Scientist: The target is 4a-hydroxytetrahydrobiopterin dehydratase from Flavobacteriales.

Target sequence: MNDWIIIKNRLVKEFIFKDFMESVKFINQVAEEAELLNHHPTLINTYNKVKVELWTHTVDEITELDYLLKEKIEKINSSLSK

Starting minibinder: MEYVEVIVDVIRTKDGVNVYIDLGDGEYIELFFKKAPDLNFLFAIYRYYEKKGKLPIIKIIFH

The two are predicted to dock like this:
């Protein structure tokens, strides 16, 4: 149901976790994946919520790397929801 | 509930990763990580503001 939307040339999705510990686990795993891809998001954390914004700064638009990172983030979220 | 914006800038250099934290109340923290940053410091930011009755909205920007 909750899905990614495009706002101002950015892929945006808000993830909601059961508690703050889970949101930090998500953030750490996303950061680790971003380092592996050498491609990074902006994360906005409010306790158990994390808003993710993806875009490629050098061209100021969404690129294939953003979609790749999106898929990796969805996999991370799926593994944590169990 | 009273909110405060916290800005975390994560900057990779040849020597490692520098993390600059603007706590939003005039206080600043600098951290250094040799490899990938450990973002568990978010717990400390939350605890810092919990004592003050405030909720941080933490914007993490990777450069």
């Amino acid at each position: 149901m909750n899905d990614w939307i495009i706002i101002k040339n950015r892929l945006v999705k808000e993830f909601i976790f059961k508690d703050f510990m889970e949101s930090v686990k998500f953030i750490n795993q996303v950061a680790e994946e971003a380092e592996l891809l050498n491609h990074h998001p902006t994360l906005i954390n409010t306790y158990n919520k994390v808003k993710v914004e993806l875009w490629t700064h050098t061209v100021d638009e969404i690129t294939e790397l953003d979609y790749l990172l999106k898929e990796k983030i969805e996999k991370i979220n799926s593994s944590l929801s169990k | 509930m009273e909110y405060v914006e916290v800005i975390v800038d994560v900057i990779r250099t040849k020597d490692g990763v520098n993390v600059y934290i603007d706590l939003g109340d005039g206080e600043y923290i600098e951290l250094f990580f040799k490899k990938a940053p450990d973002l568990n410091f978010l717990f400390a930011i939350y605890r810092y503001y919990e004592k003050k009755g405030k909720l941080p909205i933490i914007k993490i920007i990777f450069h």

Every structure and change in binding discussed here is computed, not measured. How does the binder mutation F43N fare?

Colleague: It comes out behind the starting design in the prediction. F43, on the binder's first helix, rests against the target's F20, M21 and V24, while asparagine reaches only F20. A small polar side chain probably covers this hydrophobic patch poorly. The starting design remains the incumbent.

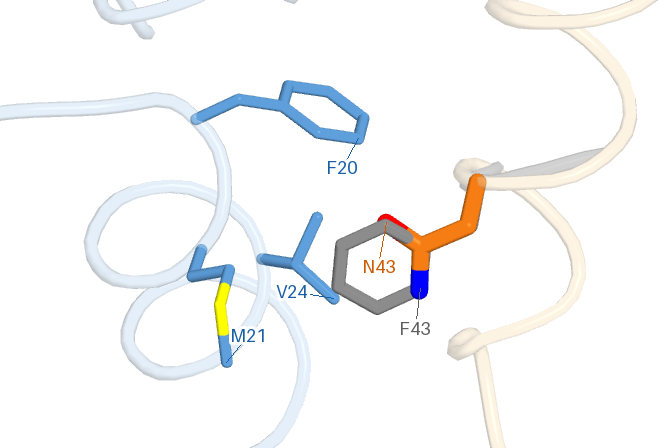
Binder mutation F43N, with the old side chain in gray, the new one in orange and target residues F20, M21 and V24 in blue. The close-ups each come from a single predicted structure, whose polar contacts are dashed; the text counts only contacts that most of the models share.

Scientist: What about F62L, on the binder's fourth strand?

Colleague: That candidate comes out behind too. Phenylalanine lies against the target's A31, H40, P41 and L43. Leucine loses L43 and keeps the rest, and a new contact between binder R12 and target E35 apparently does not compensate. Leucine may be too small to span the site.

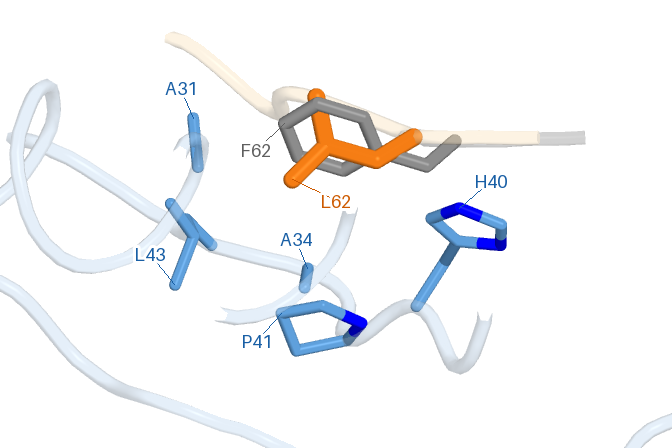
F62L beside target residues A31, A34, H40, P41 and L43.

Scientist: And F43D/P56Q together?

Colleague: The prediction puts the pair far behind. In the incumbent, F43 covers the target's hydrophobic patch and P56, on the fourth strand, grazes target N45 and T46. The candidate cannot be placed reliably on the target, so its contacts are unknown. A charge against that patch is plausibly costly, but the effects of the two mutations cannot be separated.

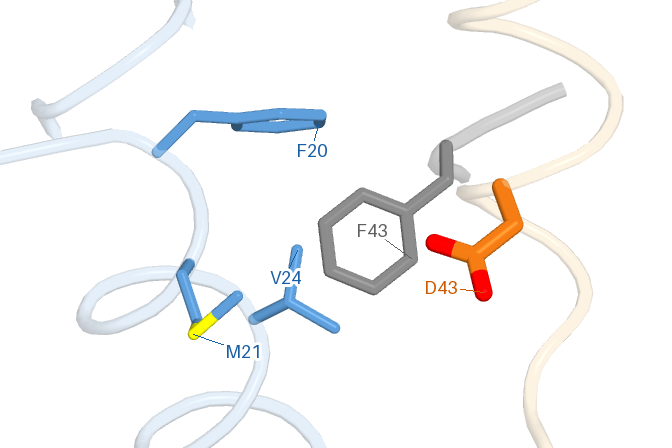
F43D laid onto the earlier design's pose, with target residues F20, M21 and V24.

Scientist: What does Y46A do on the binder's first helix?

Colleague: It comes out about level with the incumbent and is not kept. Tyrosine touches the target's F20 and Y47, whereas alanine touches only F20. The ring and its contact with Y47 seem to add little overall.

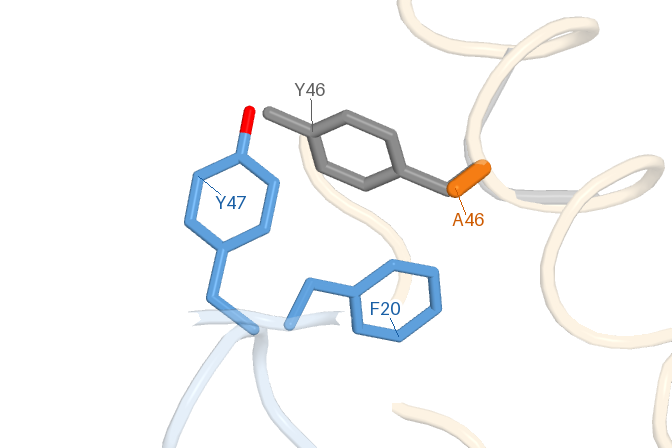
Y46A with target residues F20 and Y47.

Scientist: How does F62W compare?

Colleague: It comes out ahead in the prediction and becomes the incumbent. Tryptophan meets the same target residues as phenylalanine, A31, H40, P41 and L43, and binder A36 now touches target E35. Given the leucine result, a likely reading is that a broader ring fills this site more fully.

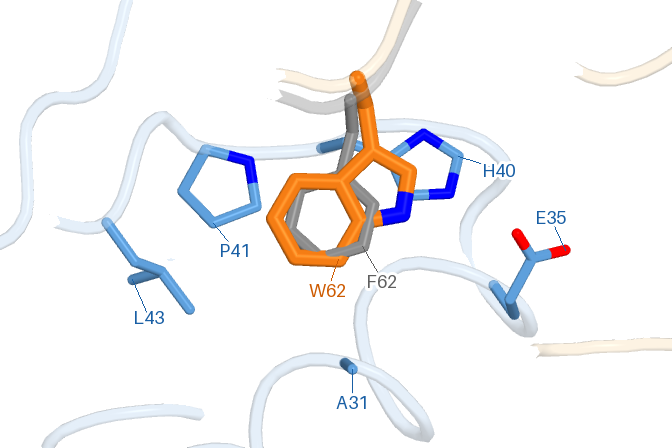
F62W among target residues A31, E35, H40, P41 and L43.

Scientist: With W62 in place, what happens with N40H?

Colleague: The candidate falls behind. N40, on the binder's first helix, hydrogen-bonds to target N28. Histidine keeps that bond and adds a contact with target V24, so the contacts do not explain the setback. Asparagine stays.

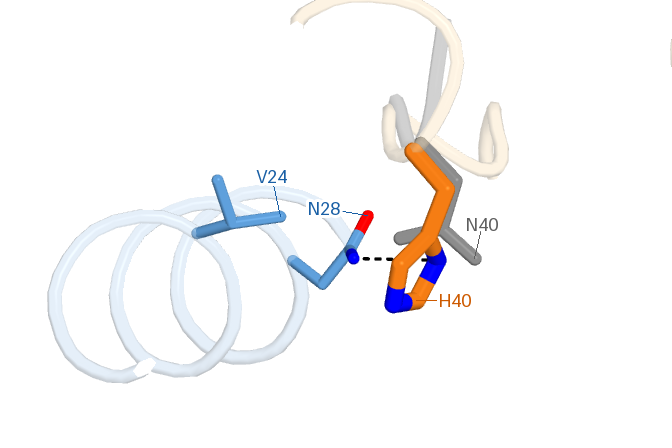
N40H beside target residues V24 and N28.

Scientist: What about I57V, on the fourth strand?

Colleague: The prediction is about even, and I57 stays. Either side chain only brushes the target's I44, N45 and T46, so trimming a methyl group probably changes little at the interface.

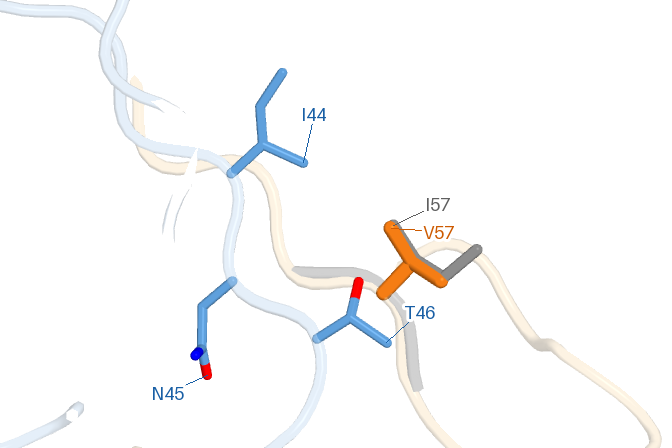
I57V with target residues I44, N45 and T46.

Scientist: And Y46W?

Colleague: It comes out roughly level and is not carried forward. In this incumbent, binder Y46 lies against target F20, N45 and Y47, with hydrogen bonds to the N45 side chain and the backbone of N45 and Y47. Tryptophan retains only the contacts with F20 and Y47. Those hydrogen bonds may bring little net benefit, since polar groups give up bonds to water to form them.

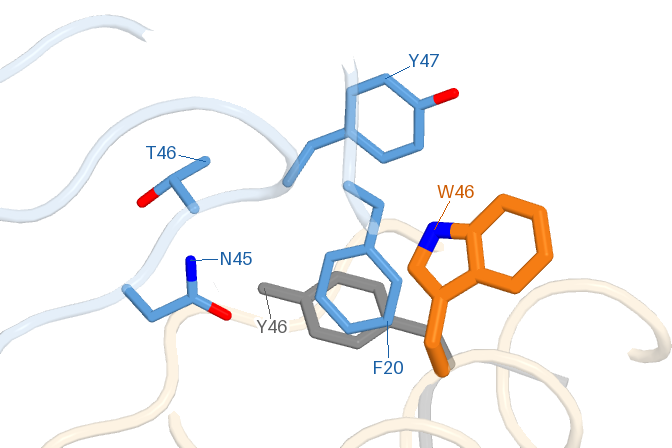
Y46W near target residues F20, N45, T46 and Y47.

Scientist: How does L39T fare, in the loop before the binder's first helix?

Colleague: It lands far behind in the prediction. Leucine rests on target I27 while its backbone hydrogen-bonds to target N28. Threonine touches both but lacks that bond. Binder N40 also loses its bond to N28, and binder Y46 no longer sits against target N45. A short, polar, beta-branched residue may shift the loop and unsettle its neighbours.

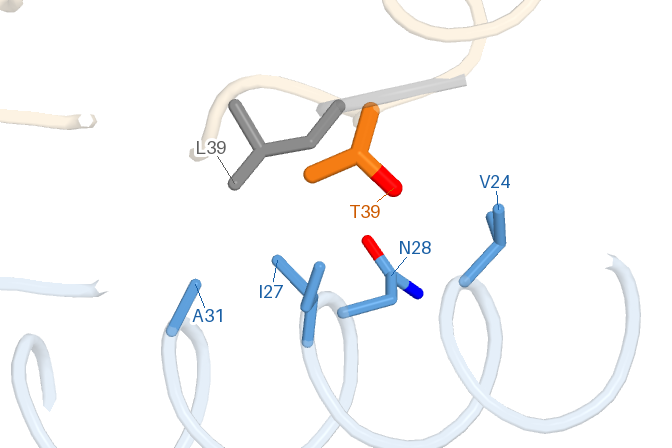
L39T with target residues V24, I27, N28 and A31.

Scientist: What about L42F, within that helix?

Colleague: This also comes out far behind. Phenylalanine touches the target's V24 and I27 just as leucine does, but binder L39 leaves I27, and both L39 and N40 lose their hydrogen bonds to target N28. The larger ring probably wedges this part of the binder away.

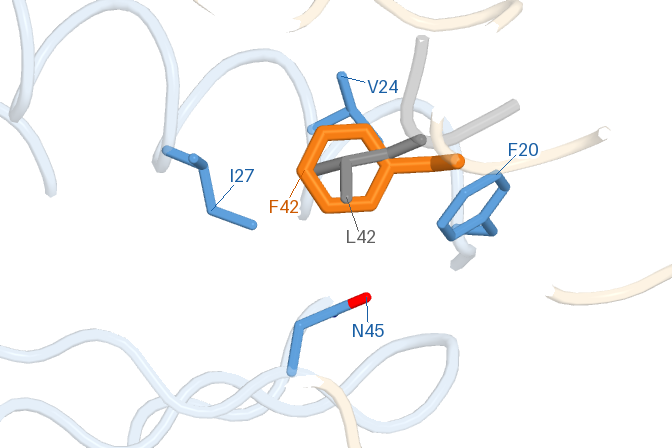
L42F among target residues F20, V24, I27 and N45.

Scientist: What does the loop mutation D38I give?

Colleague: A candidate that comes out behind. Both residues merely skim target N28, and the differences lie elsewhere. Binder R12 loses its salt bridge with target E35 and touches target H40 instead, while binder L42 and Y46 lose packing against target V24 and N45, respectively. The effect may be indirect, through the shape of the loop.

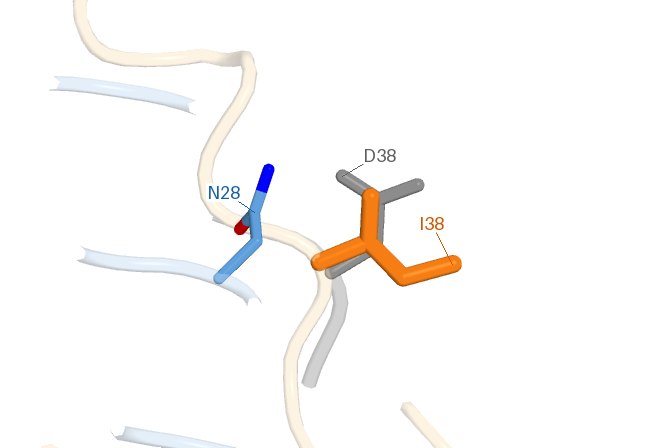
D38I beside target residue N28.

Scientist: And P56N?

Colleague: The prediction places it far behind. Proline only grazes the target's N45 and T46, and asparagine does the same while also brushing Y47. Yet binder L39 and L42 lose touch with target I27 and V24, respectively, and binder Y46 loses its bond to the backbone of target N45. Proline restricts the backbone, so it may hold the binder in a shape that supports those contacts.

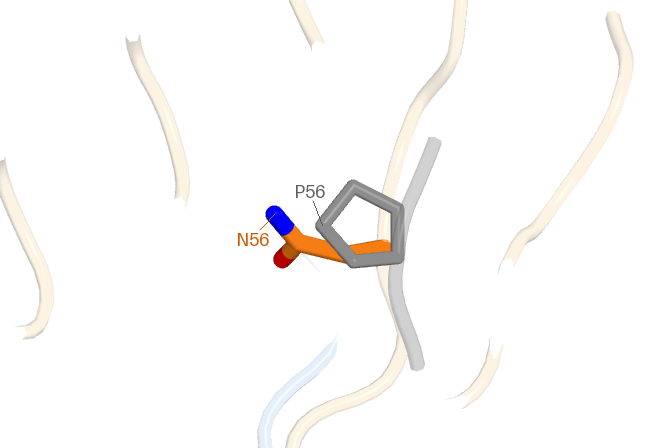
P56N on the binder, with no target residue close enough to be drawn.

Scientist: How does F43M do?

Colleague: It comes out behind the incumbent. Methionine still reaches the target's F20, M21 and V24, although binder L42 slips off V24. A flexible chain may cover the patch less well than a flat, rigid ring, even with the same neighbours.

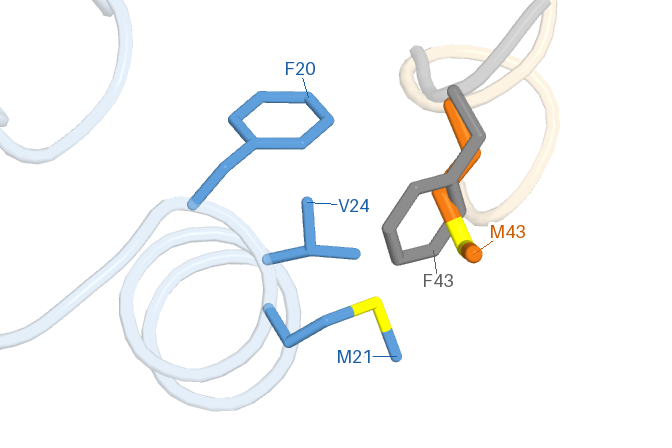
F43M with target residues F20, M21 and V24.

Scientist: And F43L?

Colleague: Leucine ends up behind as well. It keeps target F20 and M21 but misses V24. Binder L42 also loses V24, and binder Y46 loses its hydrogen bonds to target N45. Together with the other replacements, this suggests that the position needs phenylalanine's size and shape as well as its hydrophobicity.

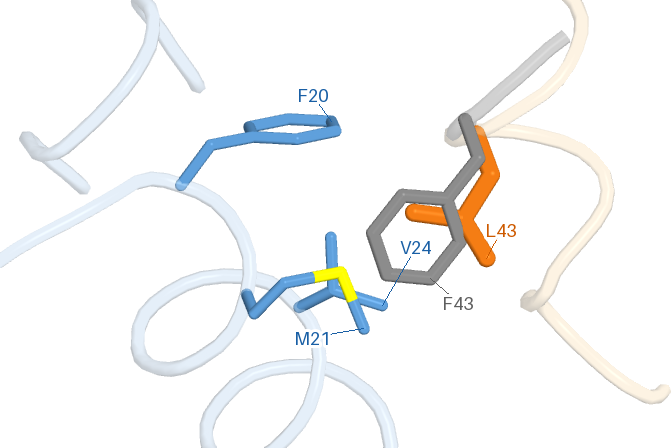
F43L beside target residues F20, M21 and V24.

Scientist: What happens with D15K/A36L, both in binder loops?

Colleague: The pair comes out ahead in the prediction and joins W62 in the new incumbent. Position 15 has no lasting contact with the target before or after. Leucine at 36 touches target E35, as alanine does, while binder L42 loses target V24 and binder W62 loses target P41. Leucine might cover more of the glutamate's hydrocarbon stem, or the charge reversal might help at a distance, but neither mutation appears alone, so neither can take the credit.

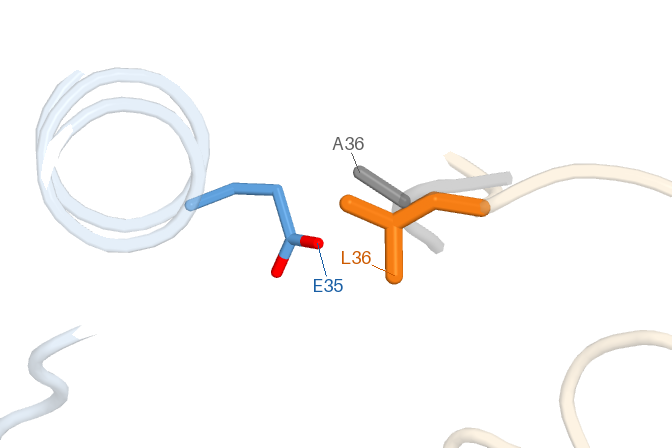
A36L next to target residue E35.

Scientist: What does Y46Q do on that background?

Colleague: It comes out ahead and takes over as the incumbent. Glutamine keeps the contact with target F20 and gives up all of tyrosine's packing and hydrogen bonds with target N45 and Y47. That fits the alanine and tryptophan results, which suggest those interactions are dispensable, but the contacts do not explain why glutamine gains.

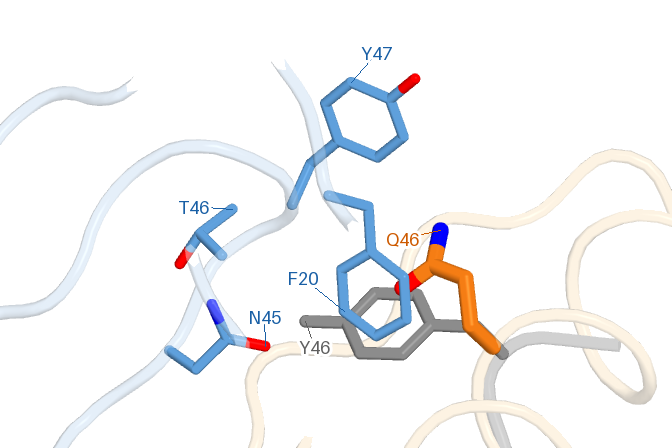
Y46Q with target residues F20, N45, T46 and Y47.

Scientist: And I57V on this incumbent?

Colleague: Again it comes out about level, so isoleucine stays. Both residues make only glancing contact with the target's I44, N45 and T46, as they do on the earlier background.

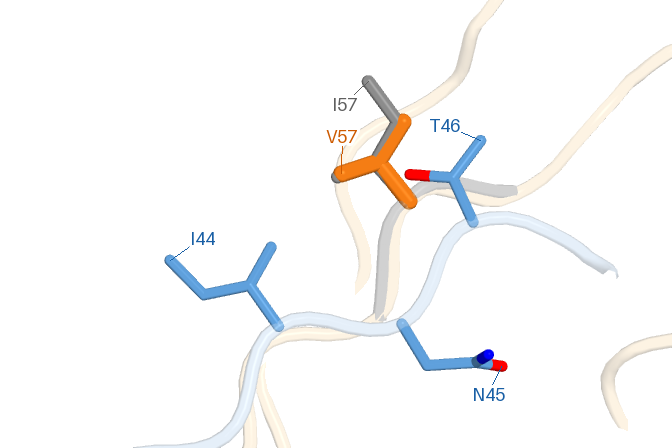
I57V near target residues I44, N45 and T46.

Scientist: Which design is best overall?

Colleague: The one carrying D15K/A36L/Y46Q/F62W. It comes out far ahead of the starting design in the prediction, and its interface is modelled with confidence.

Its sequence is: MEYVEVIVDVIRTKKGVNVYIDLGDGEYIELFFKKLPDLNFLFAIQRYYEKKGKLPIIKIIWH

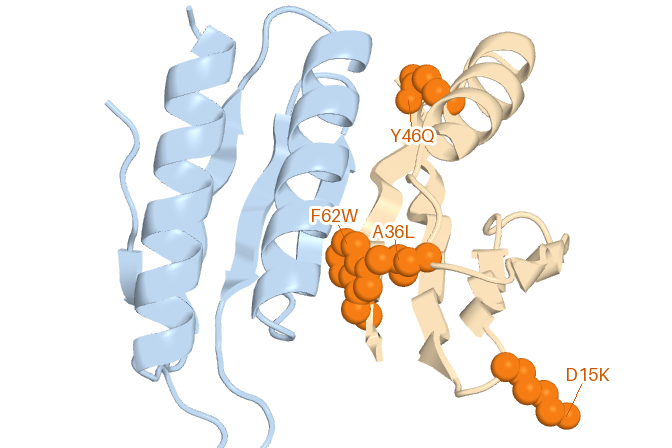
The whole final complex, with the target in pale blue, the binder in pale orange and the side chains that differ from the start as orange spheres.

Scientist: So what does this target want from a binder?

Colleague: The predictions favor a paired strand supported by two aromatic anchors. Binder I58 and I60 form backbone hydrogen bonds with target N45 and L43, while binder L55 and K59 rest along the same target strand. One anchor is phenylalanine at binder position 43, over target F20, M21 and V24. The other is a large ring at 62, with tryptophan the best of those tried, against target A31, H40 and L43.

Around the target's V24, I27 and N28, they favor keeping binder L39, N40 and L42, which appear to provide the fit for hydrogen bonding to N28. Target E35 takes a salt bridge from binder R12 and a contact from L36, though L36 is favored only as a pair with K15. Binder position 46 tolerates varied sizes, with glutamine preferred, and 57 accepts isoleucine or valine.

On the binder, the predictions argue against polar or aliphatic replacements at 43, shrinking 62 to leucine, threonine at 39, histidine at 40 and a bulky ring at 42. They also favor keeping P56 and D38, since replacing a residue that hardly meets the target can still disturb contacts elsewhere.